# Side Chains at an Interface: A Nanobody Against a *Paraburkholderia* Inclusion Body Protein

The target is an inclusion body protein from *Paraburkholderia*; the sequence shown may be one domain of it. The binder is a nanobody, a single antibody domain whose loops CDR1, CDR2 and CDR3 usually do most of the contacting.

Target sequence: MESEYPIRPAPRRINVLVVVDTDEITSAYRPNRDASHPKVLGHHCPVSICTDARDAIRFQATGKPRLNANIGDIVSIAGTSSSANSQDAVLLYSLRSSVDGSIVAPPQLVVLTRSGAVEPNPDSQDRDGLPPTHREASFSRISSTVLERGVETLELAFALYTLADDGQSQRTFGYYACHFVIASI

Starting binder sequence: QVQLVESGGGLVQAGGSLRLSCAASGRTSDILRVGWFRQAPGKERDIVAAINVIKGTTYYADSVKGRFTISRDNAKNTVYLQMNSLKPEDTAVYYCNAETRNSVIRFTGGSWGQGTQVTVSS

Modelled complex:
């Protein structure tokens, strides 16, 4: 091998699902109605994280999640509540850097519609939701590409909605953010 | 504030070349990085190449390495994307976008221009 540099692995798409414990937030924090200045949750952000990447996520001693990625990887982040938005709900709306010269491309919020998204059938014969119904649904995620080596703390902001007393509608509670470390070595 | 305008797209046969321009105006001294992105119908907008004007480093997506070159002309406040050996799969609308210093909003969901169409016929 004549190159001084190692061959890099092929870029991959890393899907990250952030599950927010909304009860912990609503019981501990006042509503913050300013989406431009989300309340940064303190030392312990009440989230669970799932990912399809083996080497991806761990929690550091600081309590912040850390994602390990390679240059060229696409990081795609979706969010939900622990009830899958069926009671309280969460919508991710911002991912930003506090430093000049971020190691990721400017993130993009992708909002898309599927005309035939599957949902459980409430009239299923066996009462297990199958076969599904298909219905129009919207989905969102925040995507970015890792451009450079480094370590960076990013701010992931979300809108929190609570289920109203009628059990049917979801109302704005407030806007919050968690810190999230991304590293590319 | 910084404004960016894309130009230079067109129709070209496979194997051909085009040069795209991203002309910057306004507070151009605030620019830290300029990126070229592309979006084909029904697909997400993907980064193609970027130039970090602070570090002098470049990034290229694997699909374009060796074929595309990003460069900057400081006198004209313009970033170029030289696209050689074009393939039909390079067909897309191409956009440029910049990271600027002291920006509170680094999320780019609403701030894209019209772009410039590149069509590569076989």
């Amino acid at each position: 091998m004549e190159s001084e540099y190692p061959i890099r692995p092929a870029p991959r798409r890393i899907n990250v699902l952030v599950v927010v414990d909304t009860d912990e937030i609503t019981s501990a924090y006042r509503p913050n109605r300013d989406a431009s200045h989300p309340k940064v949750l303190g030392h312990h952000c009440p989230v669970s994280i799932c990912t399809d990447a083996r080497d991806a996520i761990r929690f550091q001693a600081t309590g912040k999640p850390r994602l390990n990625a390679n240059i060229g990887d696409i990081v795609s982040i979706a969010g939900t509540s622990s009830s899958a938005n069926s009671q309280d709900a969460v919508l991710l709306y911002s991912l930003r850097s506090s430093v000049d010269g971020s190691i990721v491309a400017p993130p993009q919020l992708v909002v898309l519609t599927r005309s035939g998204a599957v949902e459980p059938n409430p009239d299923s014969q066996d009462r297990d939701g199958l076969p599904p119904t298909h219905r129009e649904a919207s989905f969102s995620r925040i995507s970015s590409t890792v451009l450079e080596r480094g370590v960076e703390t990013l701010e992931l902001a979300f809108a929190l909605y609570t289920l109203a007393d009628d059990g049917q509608s979801q109302r704005t509670f407030g806007y919050y953010a968690c810190h999230f470390v991304i590293a590319s070595i | 504030q910084v404004q960016l305008v894309e130009s230079g797209g067109g129709l070209v046969q496979a194997g051909g070349s085009l040069r795209l321009s991203c002309a910057a105006s306004g507070r151009t001294s605030d620019i830290l990085r300029v990126g070229w992105f592309r979006q084909a119908p029904g697909k997400e907008r993907d980064i193609v190449a970027a130039i970090n004007v602070i570090k002098g480093t470049t990034y290229y997506a694997d699909s374009v390495k060796g074929r595309f070159t990003i460069s900057r002309d400081n006198a004209k406040n313009t970033v170029y994307l030289q696209m050689n050996s074009l393939k039909p799969e390079d067909t897309a609308v191409y956009y440029c976008n910049a990271e600027t210093r002291n920006s509170v909003i680094r999320f780019t969901g609403g701030s894209w221009g019209q772009g410039t169409q590149v069509t590569v016929s076989s």

Residues are numbered sequentially along each chain as shown, not by an antibody scheme. Structures and outcomes alike were computed: every change in binding below is a prediction, not a measurement.

In the starting model, binder CDR1 and CDR2 lay over target L147 and E148, with I71 and G72 close by. Binder CDR3 reached the target loop around D100 to S102, and its F107 sat among Y93, P107, Q108, L109 and I142. On the binder framework, E44 formed salt bridges with target R13 and R141. Each trial below changed the best design so far, and only an improved design replaced it.

## Trial 1: N52I and E99F

Entry for N52I with E99F: relative to the best design so far, predicted binding deteriorated by a wide margin. The starting design was kept.

N52, in CDR2, had hydrogen-bonded to target E148. E99, in CDR3, had used its side chain to hydrogen-bond to the backbone of G101 and S102, and also lay against G101. With both mutations in place, the model found no reliable placement. Isoleucine and phenylalanine side chains cannot hydrogen-bond, which probably contributed, though the pair cannot be separated.

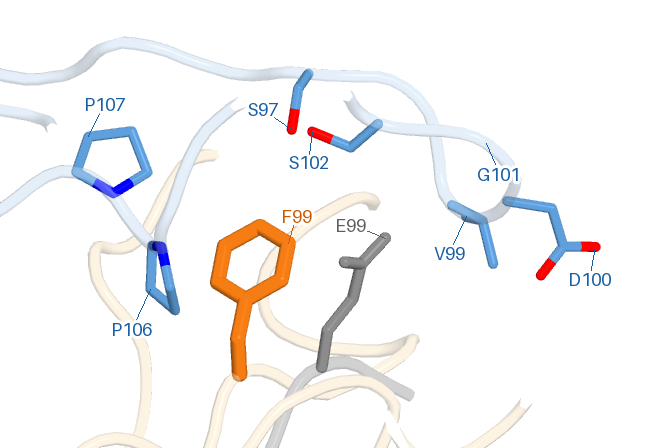
Close-up of E99F, with the old side chain in gray, the new one in orange, and target residues S97, V99, D100, G101, S102, P106 and P107 in blue. In every panel, a dashed line is a polar contact in that particular model; the text follows the consensus of the predictions, so the two can differ.

## Trial 2: Y59W and N102D

Introduced together into this binder, Y59W and N102D were a large predicted setback for binding, so the starting design remained the best so far.

Y59, in CDR2, had packed on target I71, G72 and L147. N102, in CDR3, had hydrogen-bonded to D100 through its own backbone, a group that aspartate also has. Neither contact could be traced afterwards, because the modelled complex was no longer dependable. Tryptophan is aromatic like tyrosine but larger, and may have been too bulky here; the contribution of N102D is unknown.

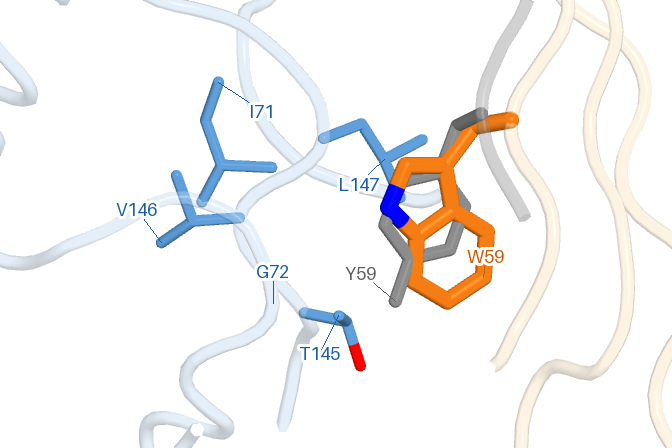
Close-up of Y59W beside target residues I71, G72, T145, V146 and L147.

## Trial 3: R33L, N102G and F107L

It would seem that R33L, N102G and F107L together left affinity for the target far lower, as predicted. None was carried forward.

R33, in CDR1, had done several jobs: a salt bridge with target E148, a side-chain hydrogen bond to the backbone of S102, and packing on L147. N102 had offered its backbone to D100, and F107, in CDR3, had packed on Y93, P107, Q108, L109 and I142. The triple mutant gave no trustworthy pose. Leucine has no charge to offer E148, a likely part of the loss, but three mutations share the result.

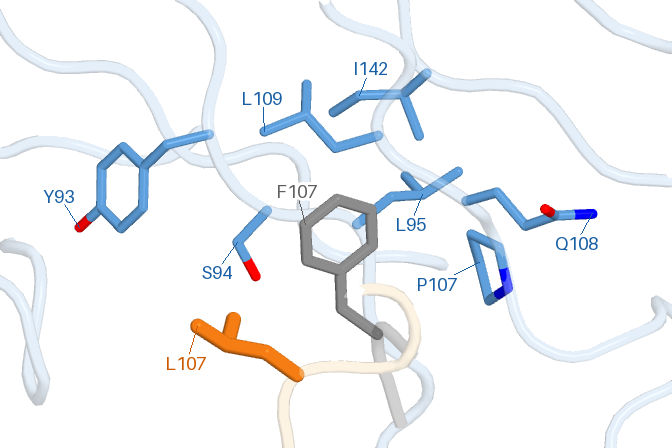
Close-up of F107L, the variant laid onto the earlier design's pose, with target residues Y93, S94, L95, P107, Q108, L109 and I142.

## Trial 4: Y59I, E99Q and V104P

Entry for Y59I, E99Q and V104P: relative to the best design so far, predicted binding deteriorated severely, and the starting design stood.

Y59 had packed on target I71, G72 and L147, while E99 had hydrogen-bonded to the backbone of G101 and S102. V104, in CDR3, had made only slight contact with R96. No confident arrangement emerged for the new side chains. Isoleucine is greasy but lacks tyrosine's aromatic ring, so lost packing surface is a reasonable suspect. The trial does not show which mutation mattered most.

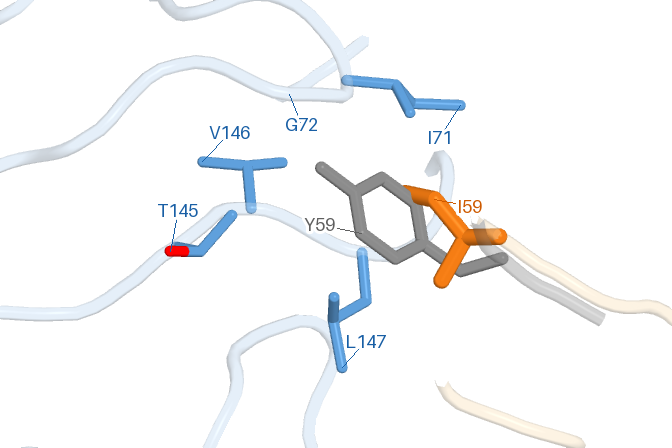
Close-up of Y59I with target residues I71, G72, T145, V146 and L147.

## Trial 5: R33H, T57S and G109K

Introduced as a set, R33H, T57S and G109K were, by prediction, a large setback for binding. The best design so far was unchanged.

R33 had the most to lose, with its salt bridge to target E148, its hydrogen bond to the S102 backbone and its packing on L147. T57, in CDR2, had only brushed E148, and G109, in CDR3, had no steady contact. The variant could not be placed with confidence. Histidine is smaller than arginine and mostly uncharged at neutral pH, so a weakened hold on E148 is a plausible cause, though not an isolated one.

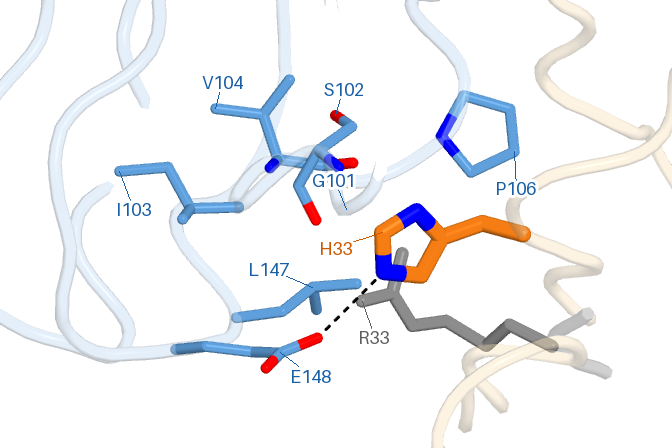
Close-up of R33H with target residues G101, S102, I103, V104, P106, L147 and E148.

## Trial 6: L32D and F107Y

It would seem that L32D with F107Y left affinity far lower, according to the prediction, and the starting design was retained.

L32, in CDR1, had packed on target D100. F107 had occupied its broad patch of Y93, P107, Q108, L109 and I142. Again the model offered no pose worth reading in detail. L32D set an acid where leucine had touched an acidic residue, and like charges repel, which may have hurt. F107Y was the milder change, keeping the ring and adding a hydroxyl, but its own effect was not separated.

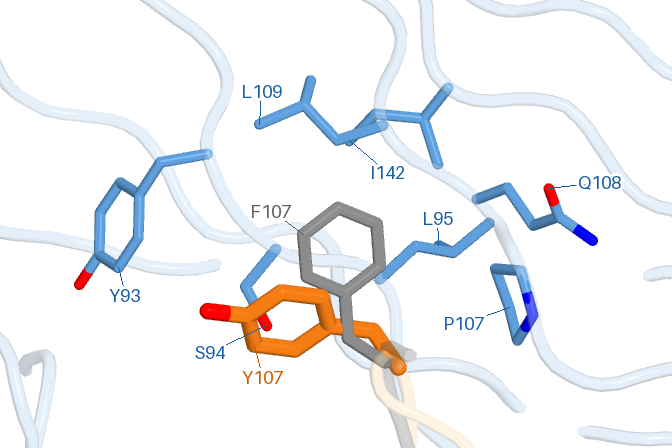
Close-up of F107Y with target residues Y93, S94, L95, P107, Q108, L109 and I142.

## Trial 7: S103Y, R106G and F107Y

Entry for S103Y, R106G and F107Y: relative to the best design so far, predicted binding improved. All three CDR3 mutations were carried forward.

The direct contacts did not obviously account for this. Position 103 had no steady target contact before or after. R106 had lightly touched target P107, and G106 did not. Y107 kept only a light touch on P107 in place of F107's wide packing, and binder R45 lost its backbone hydrogen bond to Q108. The clear gain was elsewhere: binder R101 formed a salt bridge with target D100, an attraction of opposite charges that may have helped. F107Y had also been present in trial 6, so its effect seems to depend on its companions.

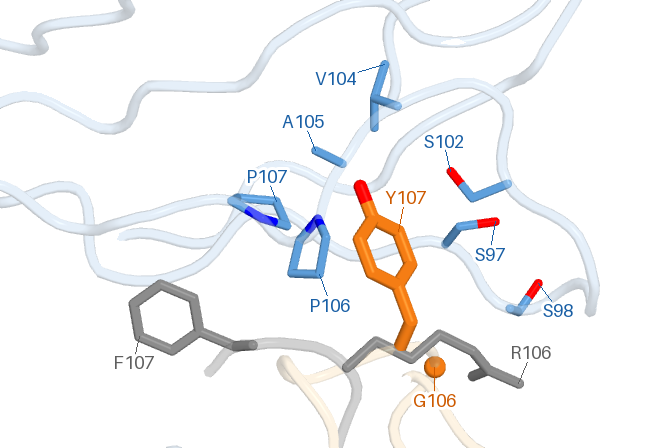
Close-up of F107Y and R106G, the old binder laid onto the new pose, with target residues S97, S98, S102, V104, A105, P106 and P107.

## Trial 8: L32N, E99K and I105T

Introduced into the updated binder, L32N, E99K and I105T were together a large predicted setback for binding. The design from trial 7 remained the best so far.

In that design, L32 packed on target D100, E99 on P106, and I105, in CDR3, on R96. All three contacts became unreadable, since the variant had no reliable pose. The mutations replaced two greasy side chains with polar ones and reversed a charge, but the contacts do not show which change did the damage.

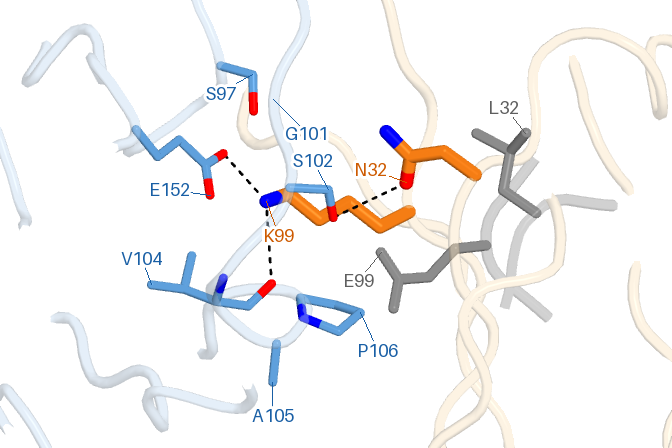
Close-up of E99K and L32N with target residues S97, G101, S102, V104, A105, P106 and E152.

## Trial 9: Y59L

It would seem that Y59L left affinity for the target far lower, as predicted, and it was not kept.

This mutation came alone, so the predicted loss belongs to it. Y59 had packed on target I71, G72 and L147; with leucine, no dependable placement was found. Leucine is greasy but smaller, and has no aromatic ring. The likely inference is that greasiness alone does not replace tyrosine here.

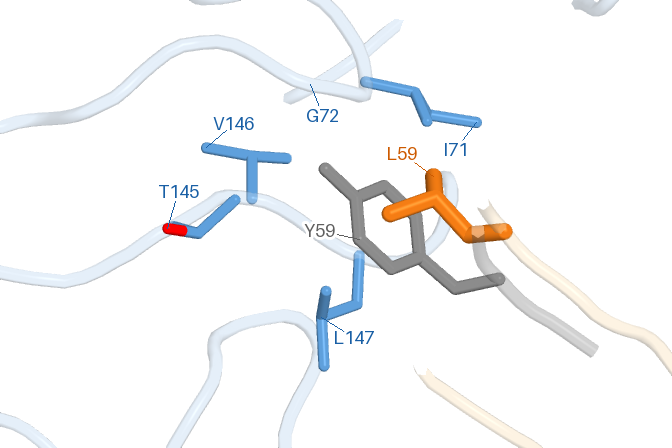
Close-up of Y59L with target residues I71, G72, T145, V146 and L147.

## Trial 10: R33N and R101H

Entry for R33N with R101H: relative to the best design so far, predicted binding deteriorated greatly. The design from trial 7 was kept.

R33 was now hydrogen-bonded to the backbone of both S102 and V104 on the target, besides packing on L147 and pairing with E148. R101 held its salt bridge with D100. The double mutant yielded no confident complex. Asparagine is uncharged, so the pairing with E148 could not survive, a probable factor; R101H may have added to the loss.

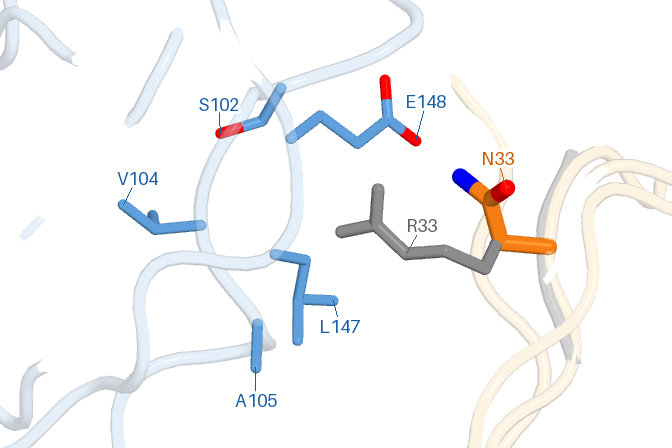
Close-up of R33N, the variant laid onto the earlier design's pose, with target residues S102, V104, A105, L147 and E148.

## Trial 11: Y59I, N102K and Y107I

Introduced together, Y59I, N102K and Y107I were a large setback for binding in the prediction, and none was carried forward.

Y59 still packed on target I71, G72 and L147, whereas N102 only grazed D100 and Y107 only grazed P107. The model could not settle the mutant at the site. Y59 had the most contact to lose, and isoleucine again removed its ring, so that is the likeliest weak point, without being proven.

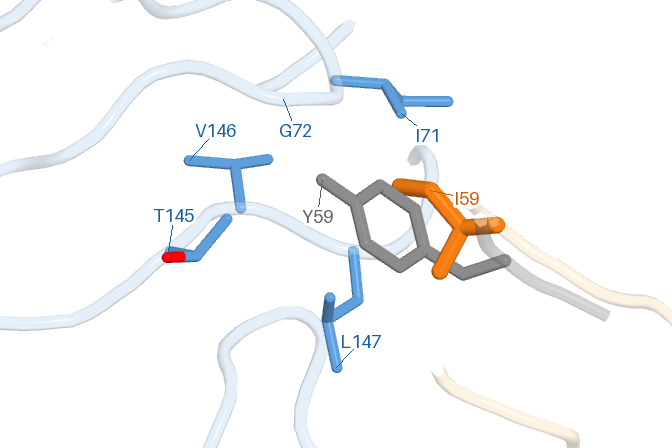
Close-up of Y59I with target residues I71, G72, T145, V146 and L147.

## Trial 12: K55R and G110D

It would seem that K55R with G110D left affinity for the target higher, as predicted. Both were added to the best design so far.

R55, in CDR2, kept the salt bridge K55 had made with target E148, as its matching charge allows. D110, in CDR3, packed on P106, where G110 had made no steady contact. The pose also shifted. E99 gained a hydrogen bond to S102, G106 paired backbone to backbone with V99, and Y107 hydrogen-bonded to E155. In exchange, L32 lost its packing on D100, R101 its salt bridge with D100, and I105 its packing on R96. The new polar contacts probably outweighed these losses, but credit cannot be divided between the mutations.

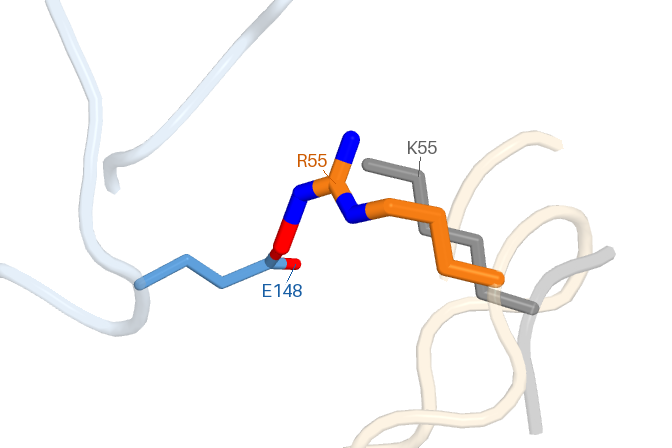
Close-up of K55R with target residue E148.

## Trial 13: V104A

Entry for V104A: relative to the best design so far, predicted binding improved, and the mutation was carried forward.

It was a single change, so the gain is its own. Yet position 104, in CDR3, had no steady target contact with either valine or alanine. Alanine is smaller, but the contacts do not explain why that helped.

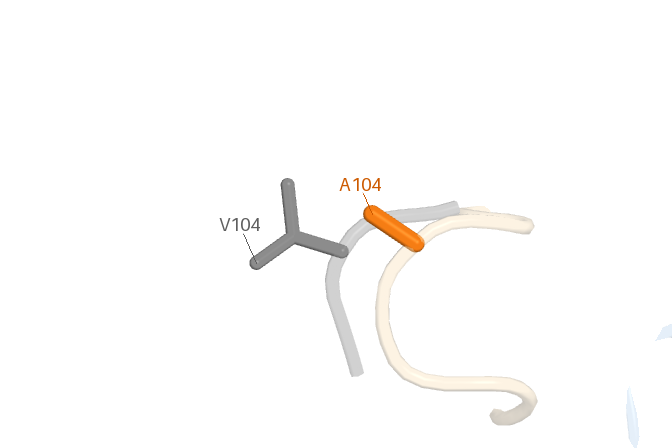
Close-up of V104A, where no target residue is close enough to be drawn.

## Trial 14: L32Q, T108L and G109T

Introduced together, L32Q, T108L and G109T were a roughly neutral change for predicted binding. The design from trial 13 stayed the best so far.

L32 had merely touched target S102, and Q32 lightly touched V99 and S102. T108, in CDR3, had paired backbone to backbone with S97; L108 kept that pairing and packed on S97, S98 and V99. Position 109 had no steady contact either way. Binder F37 gained packing on P106, while E99 lost its hydrogen bond to S102. Gains and losses may simply have balanced.

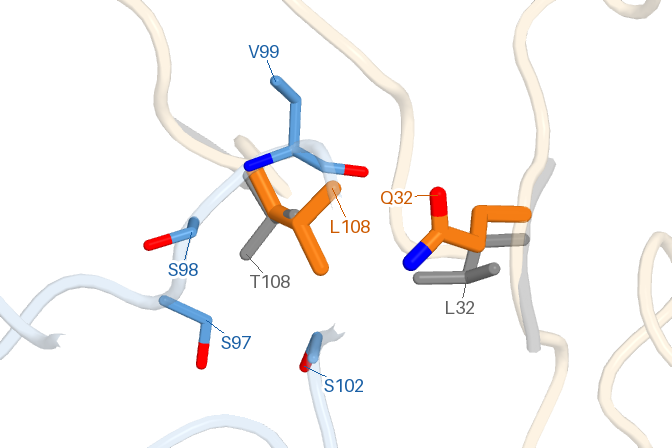
Close-up of T108L and L32Q with target residues S97, S98, V99 and S102.

## Trial 15: L32N, T100I and T108L

It would seem that L32N, T100I and T108L together left affinity far lower, by prediction, and the design from trial 13 was retained.

N32 still touched target S102 lightly, and position 100, in CDR3, had no steady contact before or after. L108, however, lost both the backbone pairing and the packing on S97. E99 came away from P106, and R101 and Y103 from V99. New packing by F37 and N97 on P106, and by E44 on V110, did not make up for this. The loss of CDR3 contacts is a likely cause, but T108L had kept its pairing in trial 14, so leucine alone does not explain it.

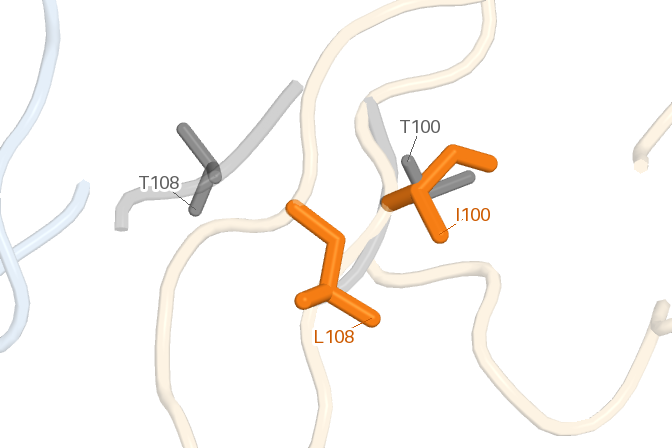
Close-up of T108L and T100I, the old binder laid onto the new pose, with no target residue close enough to be drawn.

## The Final Design

The overall best was the design from trial 13, predicted to bind far better than the start. It carries K55R, S103Y, V104A, R106G, F107Y and G110D.

Final binder sequence: QVQLVESGGGLVQAGGSLRLSCAASGRTSDILRVGWFRQAPGKERDIVAAINVIRGTTYYADSVKGRFTISRDNAKNTVYLQMNSLKPEDTAVYYCNAETRNYAIGYTGDSWGQGTQVTVSS

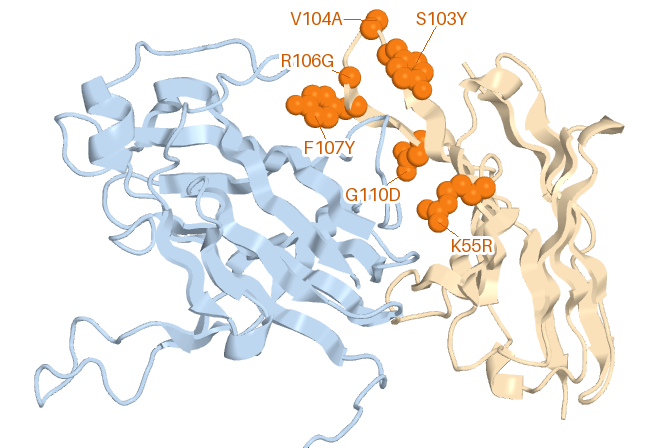
The whole final complex, with the target in pale blue, the binder in pale orange, and the side chains that differ from the start as orange spheres.

## What This Target Wants from a Binder

The predictions favor positive charge facing target E148. R33 is the central residue: leucine, histidine and asparagine there all appeared in heavily losing combinations. Position 55 also suits a positive side chain, and N52 adds a hydrogen bond to E148. On the framework, E44 answers target R13 and R141 with negative charge, though it was never varied.

Position 59 wants tyrosine, packed on I71, G72 and L147. Leucine alone was predicted to be very harmful, and isoleucine and tryptophan fared badly in company.

In CDR3, the predictions favor glutamate at 99, glycine at 106, tyrosine at 107 and aspartate at 110. These meet the target stretch from S97 to P106, with Y107 also reaching E155. The evidence is softer here, since these changes were tested in groups, and trial 14 lost the E99 hydrogen bond without a clear penalty. Alanine at 104 was favored on its own, for reasons the contacts do not reveal.

What to avoid, on these predictions, is removing the charge of R33 or the ring of Y59. Caution also suits position 32, where aspartate and asparagine appeared only in losing sets while glutamine was tolerated in one, and position 108, where leucine had mixed results. At position 102, every replacement tried sat in a losing set, so its own role remains open.